Side-chain swaps in a minibinder against a Mycoplasmopsis felis glycosylase

A phenylalanine closes the target chain shown here, joining a nearby tryptophan and tyrosine in an aromatic patch at one end of the binding site. The target is a DNA-formamidopyrimidine glycosylase family protein from Mycoplasmopsis felis, possibly just one domain of it, and the binder has 86 residues. All structures and binding effects below are inferred by computation, not observed.

Target sequence: MQNQKIQKVEIKISKLIKNIEQYDFIKYLENKIILNVENFGKFLVFNLDDGTRLISHLRMSGKYFVREMNDPNLHSYKRDCIYFWLNNCVLVYNDSRMFGSFEIVNNYDKRTLYEIKNLAQLPDKVDPIELYKKLKSRNISIKKILLDQSLILGVGNIYADETLHKTGIYPMTPANQISLEELTNILKNASEIWKKAF

Starting binder: QHVRFNLNDPEESRKKLKKMAKRLQKVLDETPDSAISAEERAYIRRVIEKLRSSRSALVAAVLFANMEEEFGGELEIFGPFFAAFQ

The binder's first strand pairs with the target strand around V37, its third helix lies across target L44 and K63 to V66, and its fourth helix meets the aromatic patch. Swaps always name binder residues. Each variant is compared with the template, the best design so far.

A61V with F81N is predicted to destabilize the complex. In the template, A61 in the third helix rests against target V37, and F81 in the fourth against target F198. The variant has no reliable pose. Valine may crowd the first contact and asparagine gives up the ring at the second, but their effects cannot be separated.

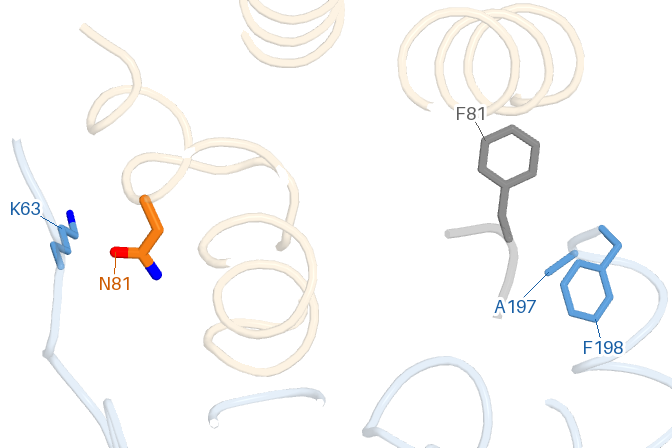
F81N overlaid on the template's pose near target K63, A197 and F198, with the old side chain gray, the new one orange and target residues blue. Only one of the repeated predictions is pictured each time, with dashes for its possible hydrogen bonds; the discussion ignores those that don't recur across predictions.

For V3L with A61D, the predicted effect is strongly negative. V3 pairs with target N39 through its backbone, which leucine could also do. Aspartate brings a charge up to the nonpolar target V37, making it the likelier culprit, though no dependable structure emerges to confirm this.

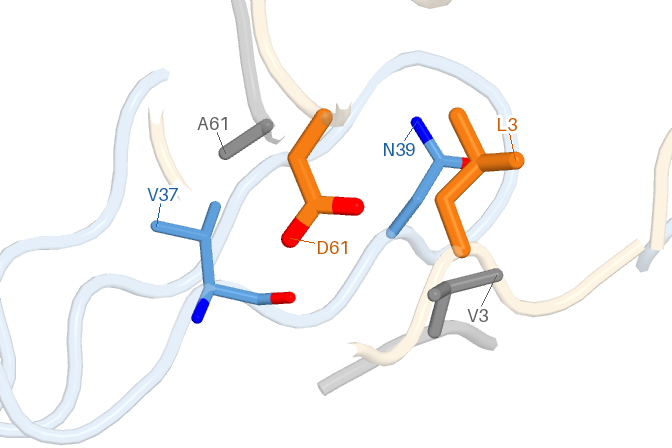
V3L and A61D beside target V37 and N39.

N66E alone brings a large predicted loss. N66, in the third helix, lies against target K63 and hydrogen-bonds to the backbone of target Y64. Although the nearby lysine might seem to invite an acid, the variant cannot be placed with confidence. Glutamate is longer and cannot donate a hydrogen bond, so it probably fails to replace the amide.

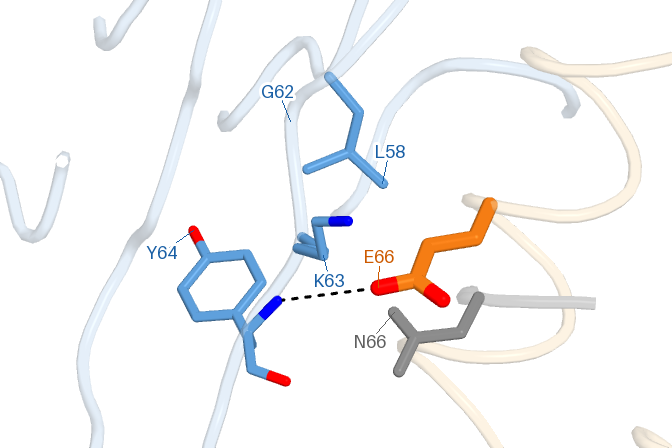
N66E among target L58, G62, K63 and Y64.

Predicted binding is sharply reduced by S56T with F81R, and the pose becomes uncertain. S56, in a loop, only grazes target Q2, whereas F81 sits against target F198. Both variants that make position 81 polar fare badly, which suggests a need for nonpolar surface there, although each carries a second swap.

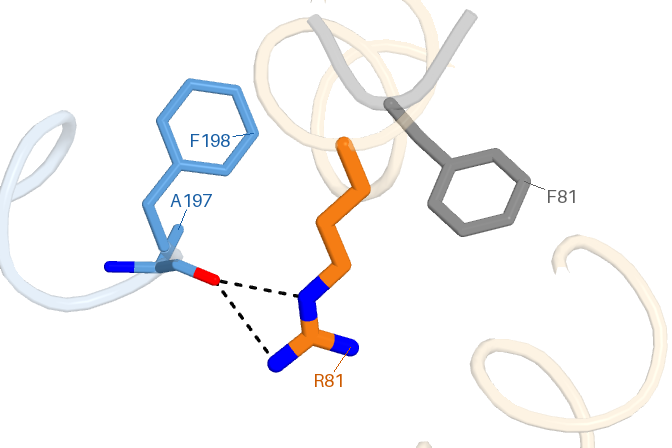
F81R next to target A197 and F198.

F5W with N6M leaves predicted binding essentially unchanged. W5 keeps the backbone pairing with target V37 and adds a hydrogen bond to target N39, while M6 settles on target N36, which N6 only brushed. Binder R4 gains a salt bridge to target E38 and binder A61 a backbone bond to N39, but binder V62 leaves target V66. The added contacts bring no net benefit, and the template stays.

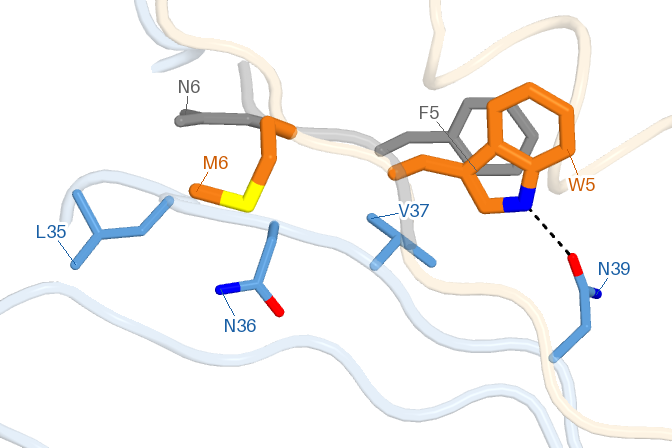
F5W and N6M along target L35, N36, V37 and N39.

F5L gives a predicted loss, with no trustworthy pose. The template's contact here is a backbone hydrogen bond to target V37, so the contacts do not explain the result. Since tryptophan is tolerated, an aromatic ring may help hold the binder's strand in place.

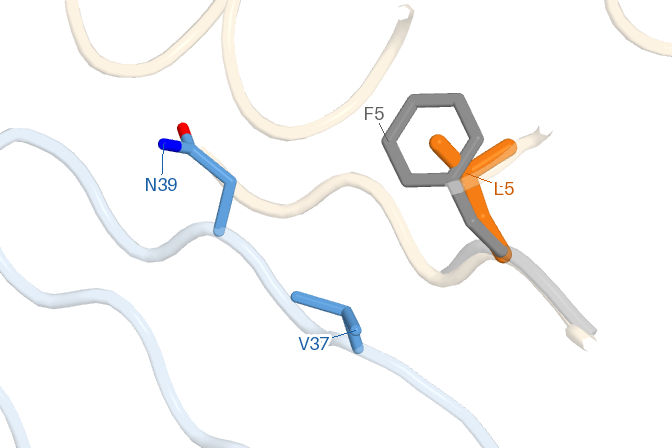
F5L near target V37 and N39.

The predicted effect of L7Y with E68K is neutral. Like the leucine, Y7 follows the first strand, touches target Q4 and I34 and bonds to the backbone of target L35, but its packing shifts from L35 to N36 and V37. In the third helix, K68 trades the glutamate's contacts with target G41 and K42 for a hydrogen bond to target N39. Both positions seem accommodating, and neither swap is kept.

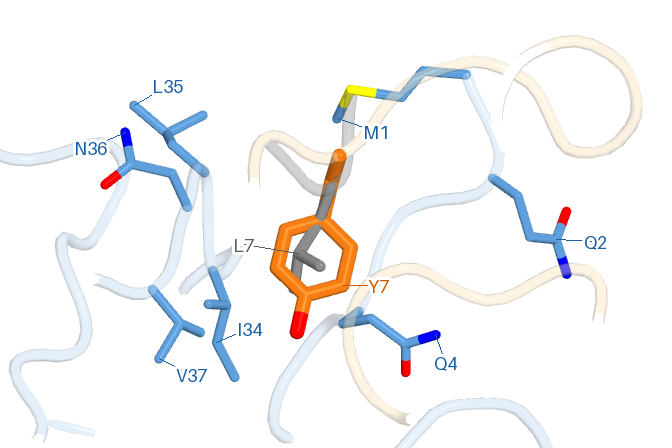
L7Y with target Q4 and I34 to V37 around it.

A61E is predicted to destabilize the complex greatly. No convincing pose remains once glutamate replaces the methyl group facing target V37. This single swap shows that position 61 is sensitive in its own right, probably because a long, charged side chain suits a tight nonpolar contact poorly.

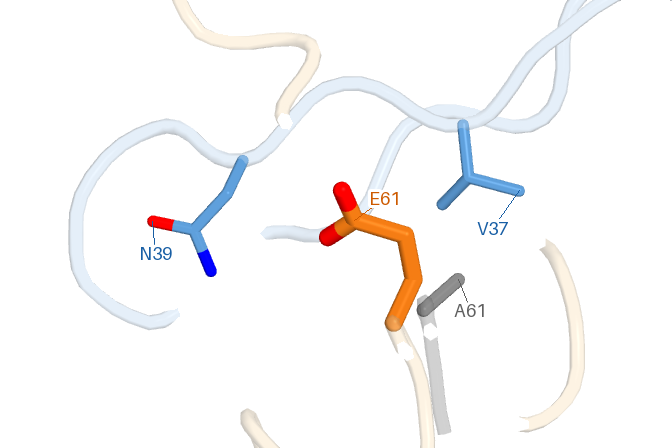
A61E facing target V37 and N39.

Combining A61E with V62K also produces a large predicted loss and an unresolved pose. V62 normally nestles against target Y64 and V66, a surface unlikely to welcome a charge. A61E is already very damaging alone, so all that can be said of the lysine is that it offers no rescue.

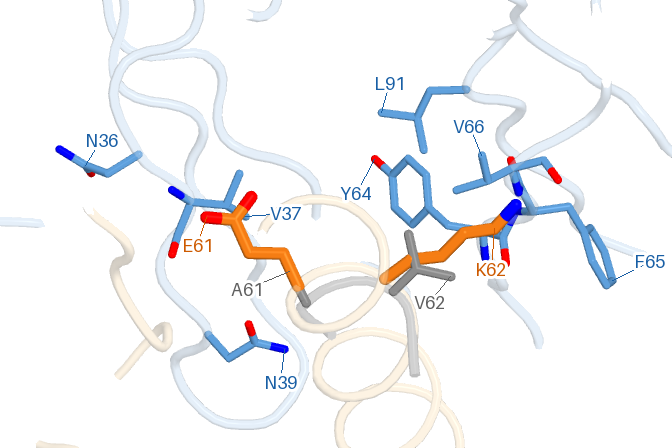
V62K and A61E superimposed on the template's pose near target V37, N39, Y64, V66 and L91.

With A61V and V62D, predicted binding is greatly reduced. The template's contacts with target V37, Y64 and V66 give way to an uncertain placement. Burying aspartate against those last two residues would be costly, and valine may be too bulky at 61, but neither swap is isolated.

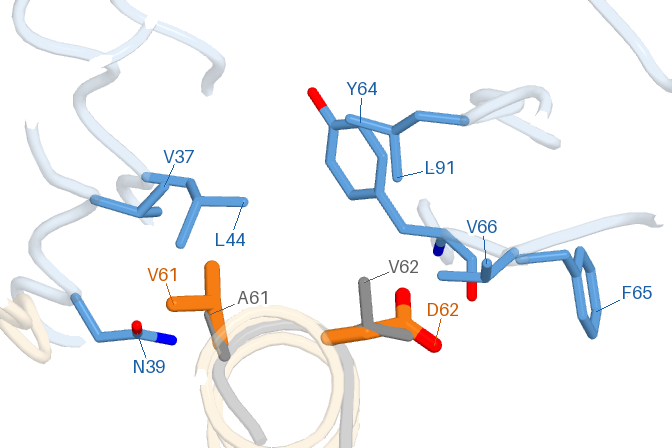
V62D and A61V superimposed on the template's pose near target V37, L44, Y64, V66 and L91.

V3T makes no appreciable difference to predicted binding. Threonine has valine's branched, strand-friendly shape and preserves the backbone bond to target N39. Elsewhere, binder R4 gains a salt bridge to target E38 and binder P80 loses touch with target Y159. The template retains valine.

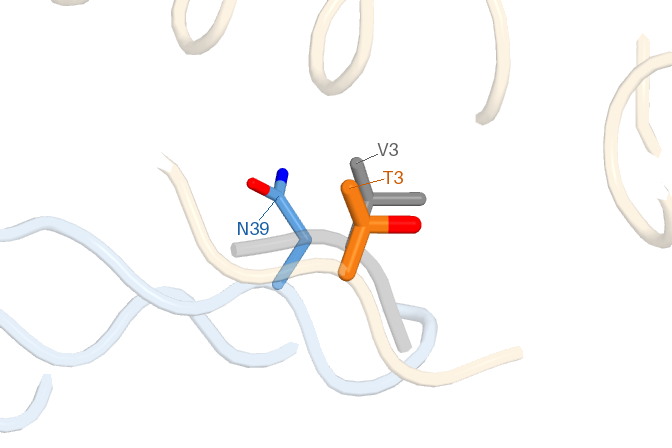
V3T beside target N39.

The predicted effect of A61G is negative. Glycine removes the methyl group that meets target V37 and may also loosen the helix, and the model finds no firm pose. With larger and smaller replacements both appearing in poorer variants, alanine seems to be the size that fits.

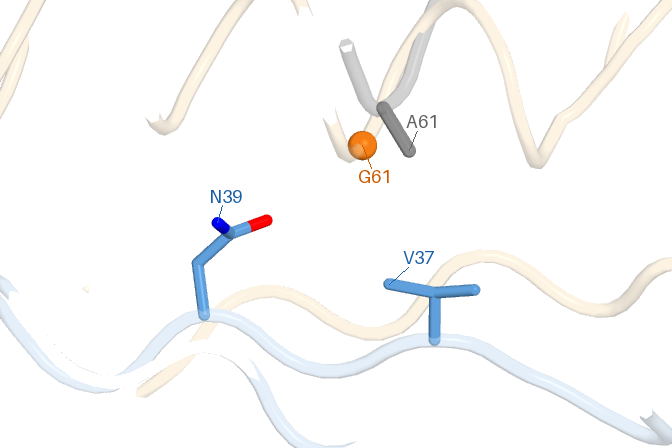
A61G near target V37 and N39.

E69Q is predicted to stabilize the complex greatly. E69, in the third helix, simply lies against target S61 and K63. Q69 keeps those contacts and adds hydrogen bonds to target K42 and the backbone of target R59 and G62, while binder E70 now packs against K63. An amide can donate hydrogen bonds to backbone carbonyls that would repel a carboxylate, which plausibly explains the gain despite the nearby positive charges. This variant becomes the template.

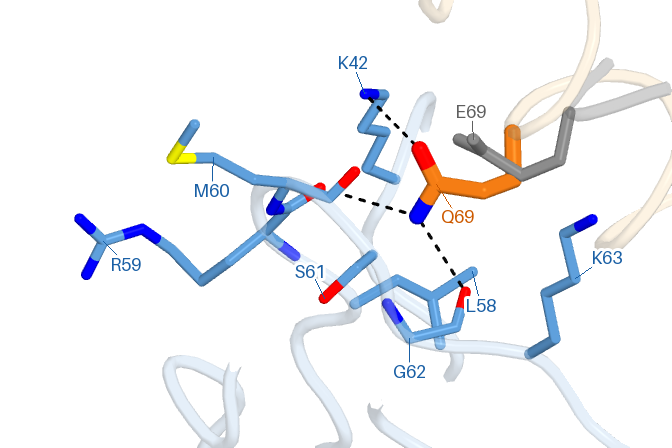
E69Q amid target K42 and the stretch from L58 to K63.

L63A with E68M yields a predicted gain. Binder position 63 has no persistent target contact before or after. E68 touches only target G41 in this template, while M68 covers both N39 and G41. Binder Q1 and H2 also reach target Y114, and binder V27 meets target F198. In exchange, binder A61 leaves target V37 and Q69 loses its side-chain bond to K42 and its bond to G62. Methionine's packing may help, but so may a shift within the binder caused by L63A. Both swaps join E69Q in the template.

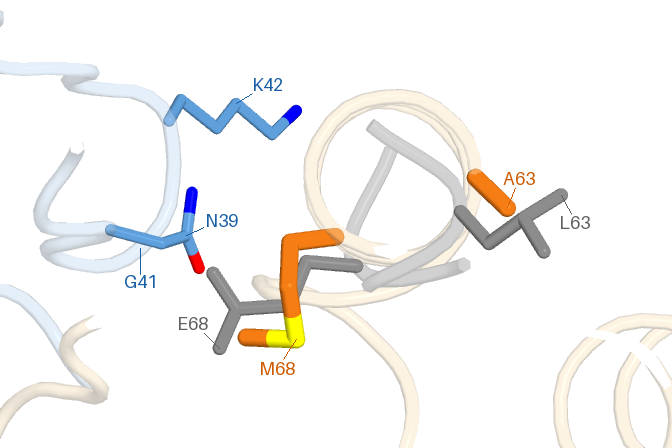
E68M and L63A, with target N39, G41 and K42.

Predicted binding is about the same after Q1M with N6D. Q1, at the binder's tip, touches target Y114, Q121 and L122 and hydrogen-bonds to the latter two. M1 instead packs against target L122 and L153 and bonds to Y114 through its own backbone, so nonpolar contacts apparently offset the lost polar ones. D6 skims target L35 and N36 just as N6 does, and binder N8 loses its bond to L35. Neither swap is carried forward.

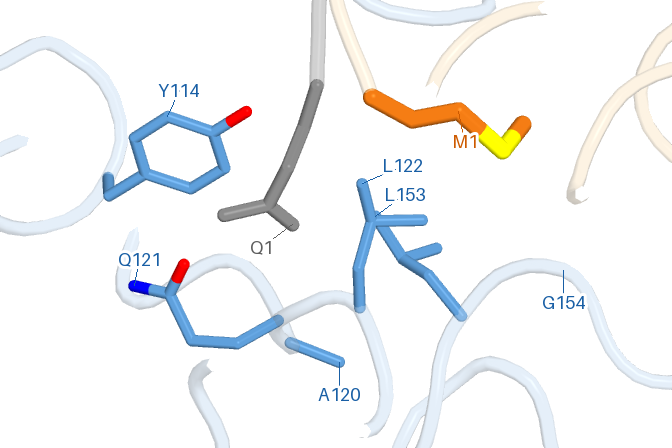
Q1M among target Y114, Q121, L122 and L153.

The best design overall carries L63A, E68M and E69Q. Its interface is modelled with confidence, and its predicted binding is much improved over the start.

Final binder: QHVRFNLNDPEESRKKLKKMAKRLQKVLDETPDSAISAEERAYIRRVIEKLRSSRSALVAAVAFANMMQEFGGELEIFGPFFAAFQ

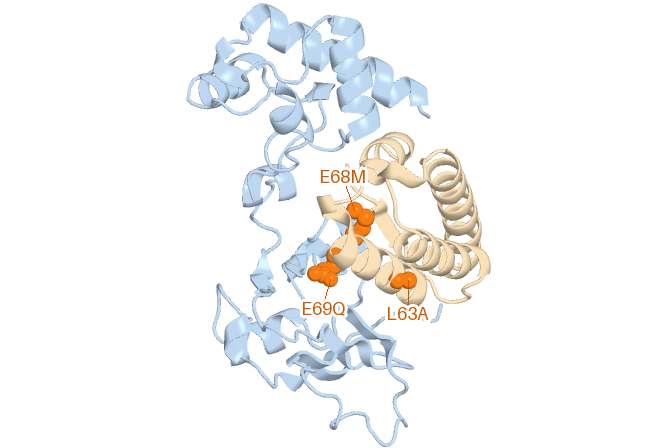
The whole final complex, with the target pale blue, the binder pale orange and the side chains that differ from the start as orange spheres.

The predictions favor a binder that pairs its backbone with target L35, V37 and N39 through positions 7, 5 and 3, with an aromatic side chain at 5 and some freedom at 3, 6 and 7. Along the third helix they favor alanine at 61, a nonpolar residue at 62 against target Y64 and V66, and methionine at 68 together with alanine at 63. The clearest preference is for neutral amides near target R59 to Y64, namely asparagine at 66 and glutamine at 69, while E70 supplies the salt bridge to target K63.

At the aromatic patch, the favored design packs P80 against target Y159, W194 and F198 and retains phenylalanine at 81, although that ring is no longer among the final contacts. The predictions argue against glutamate at 61, 66 or 69, glycine at 61 and leucine at 5 and, less certainly, against a charge at 62 or a polar residue at 81.